Q: How does a small protein grip a site where exposed hydrophobic side chains lie beside positively charged arginines? The target is carbon monoxide dehydrogenase from Acidobacteriota, possibly a single domain of it, and the binder has 64 residues.

Target: MALHASGDIAVDVPPDEAFAFLQDPHRLARCIPGCRDLREIGPNRYTATLTSRVAFMTLSFKVTIEIVRIDPPHGIEAAITGDAVGLAGHVAATATVRLTPEGEHQTKVRYMTDVALTGRLGGLGEPVFRSTSAQLAREFGANLKKALEAQPTGTAA

Starting binder: PPGLSPEERRELRRRAAKFLLRALSSPDEEAARKVAAIVRDFYRRNGPDPDEDDLAREVFARAR

Here is the predicted structure of the unmutated complex.
């Protein structure tokens, strides 16, 4: 089954500063709700555990994350694959973050994910996951805005 | 069922969650498929943000 989520935010930082943040995977991962144990396993390759509540069940996925495209200063793309912990479920996803200047000190951040779930979790259908995916997208945007706008403004040096 | 206290409703949801995870983890493919269908059909009828107490009741009523 397929699931799509997206959002956009406006942040009060220059586009180059926003792009530099995207290149820090540990800080970016802290914006992802339920993400823990991020570890680098090679160039542009990471593992992590993603945990979320879906239909009053707590589901965890062990995932591998690969940064598959870096397009300075416009954005990044990642491929994510992994398996549910303790039950038959496989996830394959793409995630993109795009940056558009909206002034010398303001950037529009658009983000989107396309997720394929297979196995028994796929049999639950998209509506089961829709509310959780929308909430995660909103929380990511809020976390990203807070993190970006809390940075020192001297990054131009 | 009518007359459940808030605590009783929370316990029902907790038991339903455990039942769903056990069924979806079972080596019995037919049992897992039936339970997945119950949940899928419930969300299809009620939308993405259904009343979780109603879902718990549906799971127990139909999974037996």
């Amino acid at each position: 089954m397929a699931l799509h989520a997206s959002g956009d935010i406006a942040v009060d930082v220059p586009p180059d500063e926003a792009f530099a943040f995207l290149q820090d995977p540990h800080r970016l991962a802290r914006c992802i709700p339920g993400c823990r144990d991020l570890r680098e396993i090679g160039p542009n390759r990471y593992t992590a555990t993603l945990t979320s509540r879906v239909a009053f069940m707590t589901l965890s996925f062990k995932v591998t994350i690969e940064i598959v495209r870096i397009d300075p200063p416009h954005g990044i793309e990642a491929a994510i694959t992994g398996d549910a912990v303790g039950l038959a479920g496989h996830v394959a996803a793409t995630a993109t973050v795009r940056l558009t200047p909206e002034g010398e000190h303001q950037t529009k951040v658009r983000y989107m994910t396309d997720v394929a779930l297979t196995g028994r979790l796929g049999g639950l259908g998209e509506p089961v996951f829709r509310s959780t995916s929308a909430q995660l997208a909103r929380e990511f945007g809020a976390n990203l805005k807070k993190a970006l706008e809390a940075q020192p403004t001297g990054t131009a040096a | 069922p009518p007359g459940l206290s808030p605590e009783e409703r929370r316990e029902l949801r907790r038991r339903a969650a455990k039942f769903l995870l056990r069924a979806l983890s079972s080596p019995d493919e037919e049992a897992a498929r039936k339970v997945a269908a119950i949940v899928r059909d419930f969300y299809r009828r009620n939308g993405p943000d259904p009343d979780e107490d109603d879902l718990a009741r549906e799971v127990f009523a139909r999974a037996r």

A: It begins with three helices. Binder Ala16, Ala17, Leu20, Leu55 and Ala56 gather around the target's Phe56, while binder Val39 and Tyr43 lie along the target's Leu124, Pro127 and Val128. The target's Arg120 forms a salt bridge with binder Glu29 and hydrogen bonds with the backbone of binder Leu24 and Ser26. All structures and outcomes here are computed, not measured.

Q: In the opening round, would mutating the binder's Pro27 to Asp help or hurt the interaction?

A: Neither, really, in the prediction. Both residues only graze the target's Arg120 from a loop, and the new carboxylate forms no salt bridge. The starting design remains the current lead.

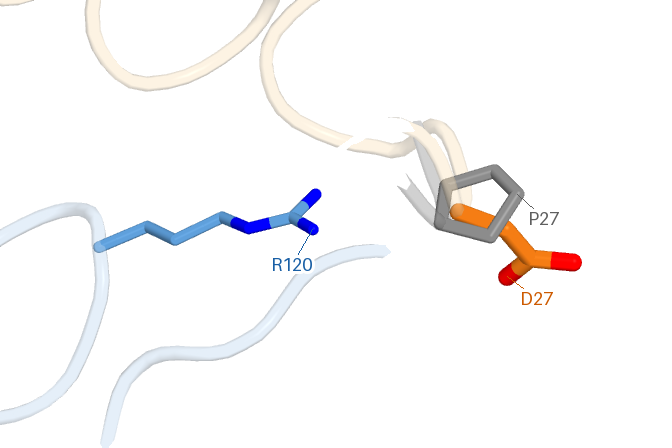
Binder Pro27 to Asp near target Arg120, with the old side chain gray, the new one orange and the target blue. Only one of the repeated predictions is pictured each time, with dashes for its possible hydrogen bonds; the text follows the consensus of the predictions, so the two can differ.

Q: Does changing Tyr43 to Met along with Asp49 to Tyr weaken binding?

A: Yes, predicted binding falls. In the second helix, Met43 keeps the target's Pro127 and Val128 but misses its Ala55. In the following loop, Tyr49 rests against the target's Ser131, where Asp made a hydrogen bond. Either loss could matter, and neither mutation is kept.

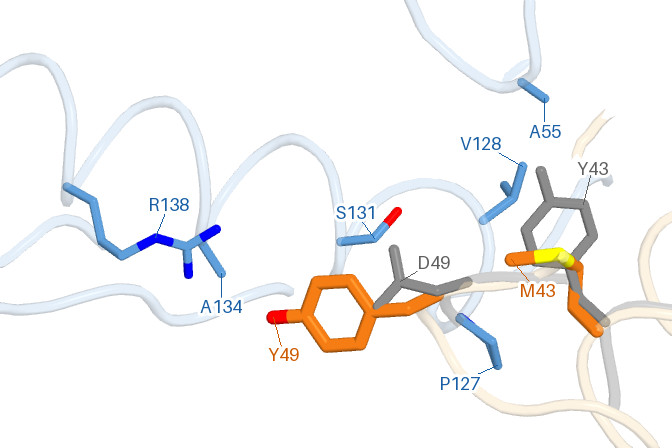
Tyr43 to Met and Asp49 to Tyr, with target Ala55, Pro127, Val128 and Ser131.

Q: Consider Leu24 to Lys. Does it raise, lower or preserve binding?

A: It lowers predicted binding sharply. Leu24, in the first helix, lies against the target's Met57, and with Lys no reliable bound arrangement emerges. A positive charge is probably costly among hydrophobic groups and so near the target's Arg120.

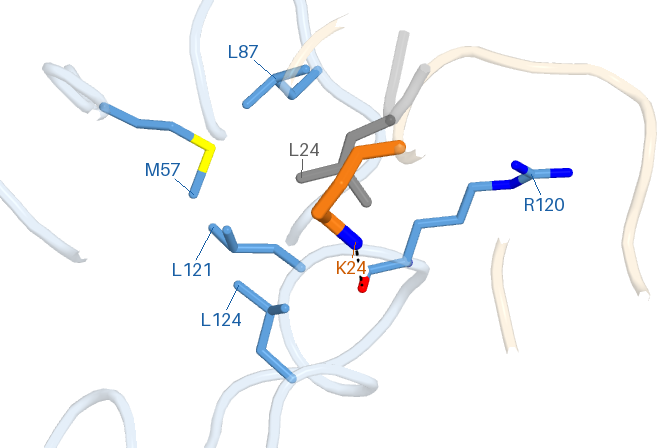
Leu24 to Lys, with target Met57, Leu87, Arg120 and Leu124.

Q: Would Pro48 to Tyr help or hurt?

A: It is predicted to hurt badly. Pro48 touches the target's Arg130 from a loop, and the variant cannot be placed with confidence. Proline restricts the backbone, so it may hold this loop in a useful shape.

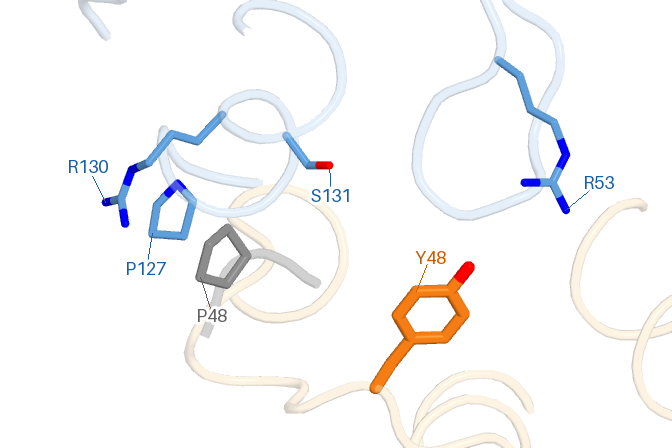
Pro48 to Tyr, overlaid on the earlier pose, with target Pro127, Arg130 and Ser131.

Q: Does Ser26 to Tyr weaken binding?

A: Yes, in the model it does. This loop position bonds to the target's Arg120 through its backbone with either side chain, and binder Pro27 even adds another such bond. The contacts don't explain the decline, and Ser stays.

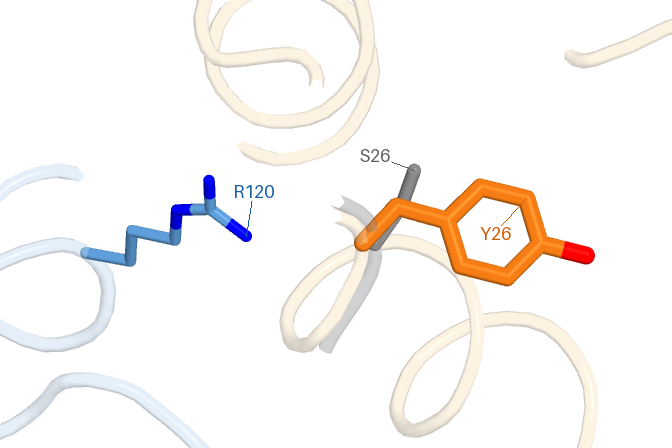
Ser26 to Tyr beside target Arg120.

Q: Consider Ala36 to Gln. Does binding rise, fall or hold?

A: Predicted binding rises, making this the current lead. From the second helix, Ala scarcely reaches the target. The longer Gln lies against the target's Gly123 and hydrogen bonds to the backbone of its Arg120. An amide suits exposed backbone, which plausibly explains the gain.

The interface also shifts. Binder Arg13 picks up the target's Phe56, and binder Glu52 its Ala55, while binder Leu24, Tyr43 and Asp49 let go of the target's Met57, Ala55 and Ser131, respectively.

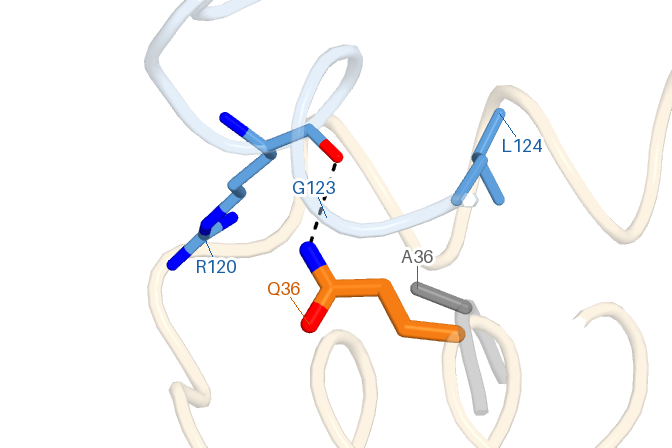
Ala36 to Gln, with target Arg120, Gly123 and Leu124.

Q: With Gln36 in place, would Leu24 to Phe help or hurt?

A: It hurts predicted binding greatly. Leu24 now nestles against the target's Arg120 and Leu124. Phe keeps the backbone bond and the Leu124 contact, but leans on the target's Met57 in place of Arg120. Although binder Glu52 gains the target's Phe56, binder Arg13, Ala17 and Ser25 lose its Phe56, Met57 and Leu87, respectively. The bulky ring may displace the first helix, so being hydrophobic seems insufficient here.

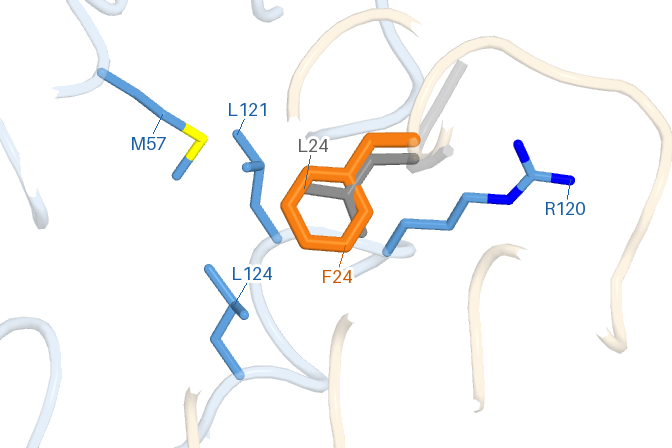
Leu24 to Phe, with target Met57, Arg120, Leu121 and Leu124.

Q: Does pairing Leu21 to Pro with Leu24 to His weaken binding?

A: Yes, severely, by prediction. The leucines cover the target's Met57, Arg120 and Leu124, and their replacements yield no trustworthy complex. Proline could disrupt the first helix, and histidine brings a polar ring to a hydrophobic spot, but this round cannot separate the two.

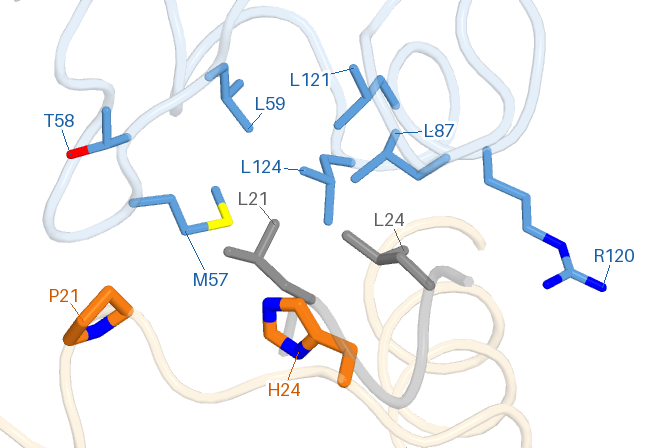
Leu21 to Pro and Leu24 to His, overlaid on the earlier pose, with target Met57, Leu87, Arg120 and Leu124.

Q: Consider Ser26 to Asp, Ala32 to Val and Gln36 to Asp together. Do they raise, lower or preserve binding?

A: They lower computed binding steeply. All three original residues contact the target's Arg120, and the variant's placement is uncertain. Acids near arginine sound attractive, but Asp36 is shorter than Gln and cannot donate a hydrogen bond to a backbone carbonyl. Val32 might also crowd the arginine.

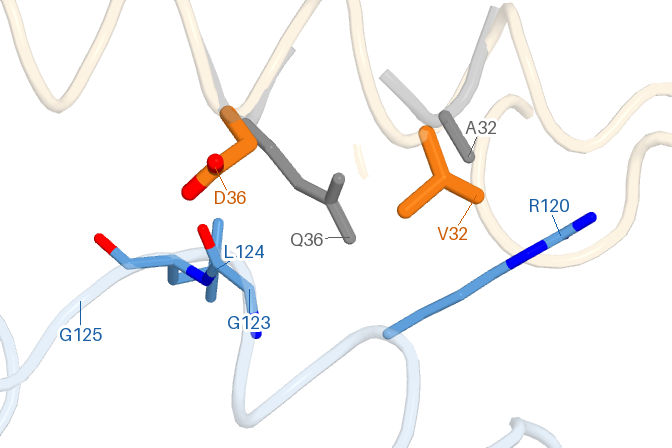
Gln36 to Asp and Ala32 to Val, overlaid on the earlier pose, with target Arg120, Gly123 and Leu124.

Q: Would Ser25 to Ala with Glu52 to His help or hurt?

A: Neither, as modelled, so the current lead stands. Ser25 sits against the target's Leu87, which Ala only brushes. In the third helix, His52 keeps the target's Ala55 but gives up a salt bridge to its Arg53. Binder Arg13 also ceases to sit near that like charge, which might offset the loss.

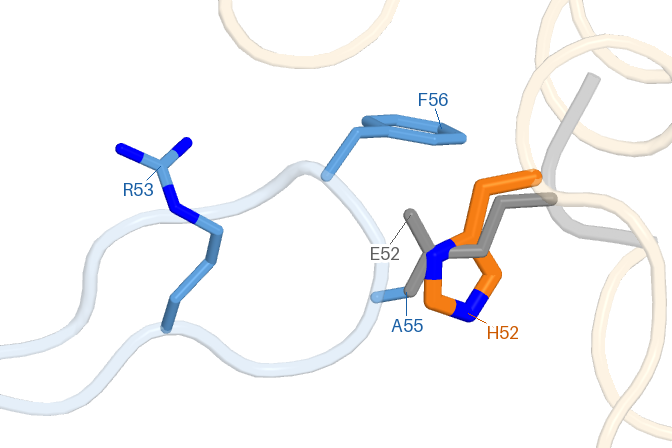
Glu52 to His, with target Arg53, Ala55 and Phe56.

Q: Does combining Glu30 to Ala, Glu52 to His and Arg57 to Ala weaken binding?

A: No, it strengthens predicted binding, and all three join the current lead. His52 again keeps the target's Ala55 without the salt bridge, and binder Arg40 slips off the target's Leu124. Binder positions 30 and 57 make no lasting target contact before or after, so contacts don't account for the gain. Alanine may steady the second and third helices, but no single mutation can take the credit.

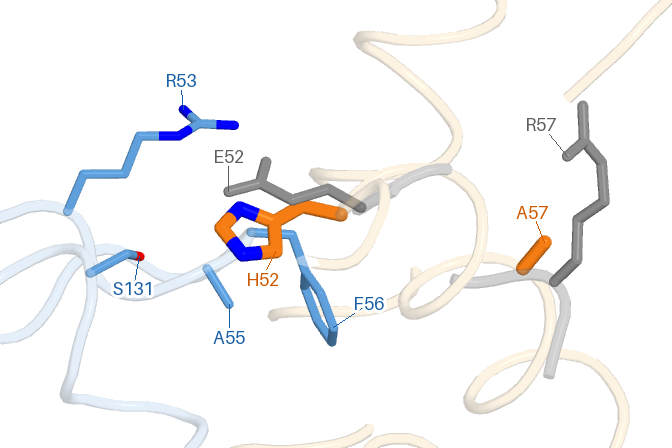
Glu52 to His and Arg57 to Ala, with target Arg53, Ala55, Phe56 and Ser131.

Q: Consider Ser26 to Ala, Glu29 to Arg and Gln36 to Leu. What happens to binding?

A: It drops far below the current lead in the prediction. Ala26 retains the backbone bond to the target's Arg120, but Arg29 replaces a salt bridge to that residue with a glancing approach between like charges. Leu36 touches the target's Gly123 and Leu124 yet lacks Gln's hydrogen bond. Binder Leu24 also stops resting on Arg120, though binder Pro48 gains the target's Arg130. A looser hold on Arg120 is the likely cost.

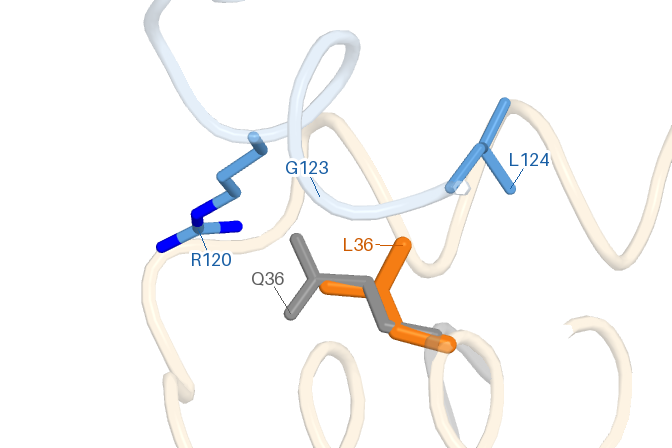
Gln36 to Leu, with target Arg120, Gly123 and Leu124.

Q: Would Ile38 to Val plus Phe60 to Leu help or hurt?

A: They help predicted binding, and both enter the current lead. These positions, in the second and third helices, have no persistent contact with the target in either version. Smaller hydrophobic side chains might let the helices settle together differently, but the interface offers no explanation.

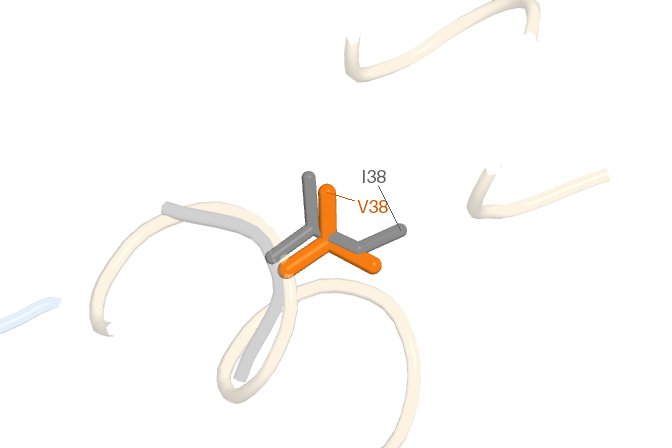
Ile38 to Val, with no target residue close enough to draw.

Q: Do Ala17 to Arg, Ser25 to Phe and Ala32 to Leu weaken binding?

A: Yes, the predicted loss is large. Arg17 keeps the target's Phe56 and Met57 and adds a hydrogen bond to the Phe56 backbone, but brings positive charge near the target's Arg53. Phe25 spreads over the target's Gly86, Leu87 and Ala88, a loop that Ser now only skims. Leu32, like Ala, meets the target's Arg120. Repulsion or crowding may outweigh the added contact.

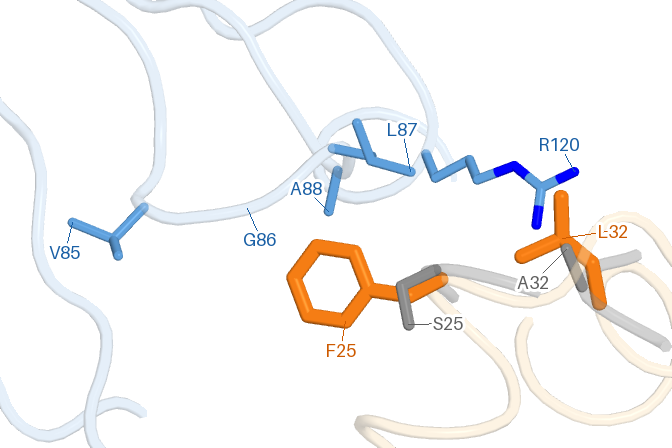
Ser25 to Phe and Ala32 to Leu, with target Gly86, Leu87, Ala88 and Arg120.

Q: Consider Ser25 to Ala alone. Does it raise, lower or preserve binding?

A: It preserves modelled binding. Both small residues make only fleeting contact with the target's Gly86, Leu87 and Arg120, suggesting that the hydroxyl contributes little. The current lead keeps Ser.

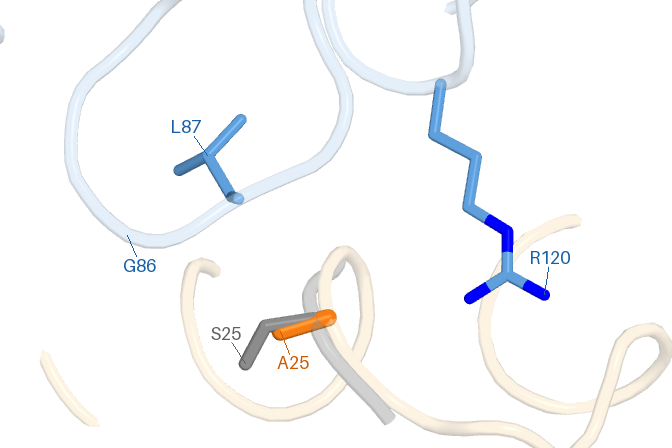
Ser25 to Ala, with target Gly86, Leu87 and Arg120.

Q: Would Ser25 to Ile with Ala56 to Val help or hurt?

A: The pair is expected to hurt a great deal. Ile25 makes firmer contact with the target's Leu87, and Val56, in the third helix, meets the target's Phe56 just as Ala does. The contacts show no obvious penalty, though both replacements are larger and branch near the backbone, which can strain a closely fitted helix.

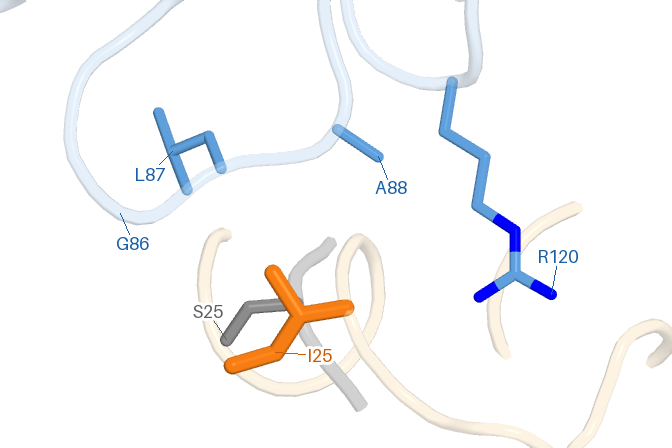
Ser25 to Ile, with target Gly86, Leu87, Ala88 and Arg120.

Q: Which design comes out best overall?

A: The one carrying Glu30 to Ala, Ala36 to Gln, Ile38 to Val, Glu52 to His, Arg57 to Ala and Phe60 to Leu. It is predicted to bind far better than the start, with a confidently modelled interface.

Final binder: PPGLSPEERRELRRRAAKFLLRALSSPDEAAARKVQAVVRDFYRRNGPDPDHDDLAAEVLARAR

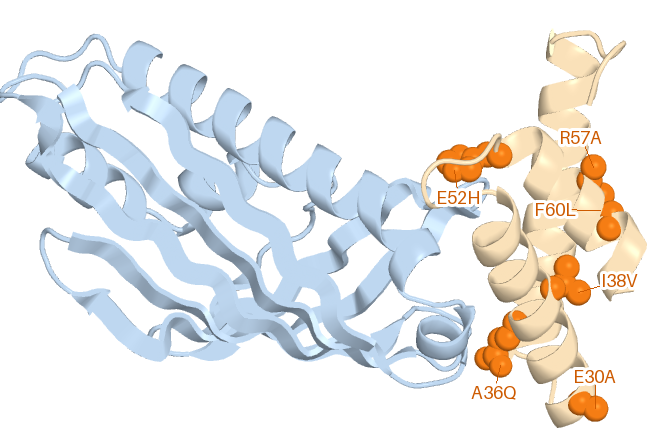
The final complex, with the target pale blue, the binder pale orange and side chains that differ from the start as orange spheres.

Q: What does this target want from a binder?

A: The predictions favor a snug hydrophobic cradle for the target's Phe56 and Met57, built from binder alanines at 16, 17 and 56, leucines at 20, 21 and 55, and Val59, with Arg13 alongside. Binder Val39 and Tyr43 cover the target's Leu124, Pro127 and Val128.

Around the target's Arg120, they favor Leu at binder position 24 over Lys or Phe, and Gln at 36, whose amide reaches the target's backbone. The best design also keeps small residues at 25, 26 and 32, along with Glu29, while the salt bridge from position 52 appears dispensable.

They disfavor Tyr in place of binder Ser26 or Pro48. From combined mutations, and so less certainly, they also argue against enlarging the small interface residues or placing positive charge beside the target's arginines. Positions away from the interface deserve attention too, since trimming binder residues 38 and 60 together improves predicted binding without any new contact.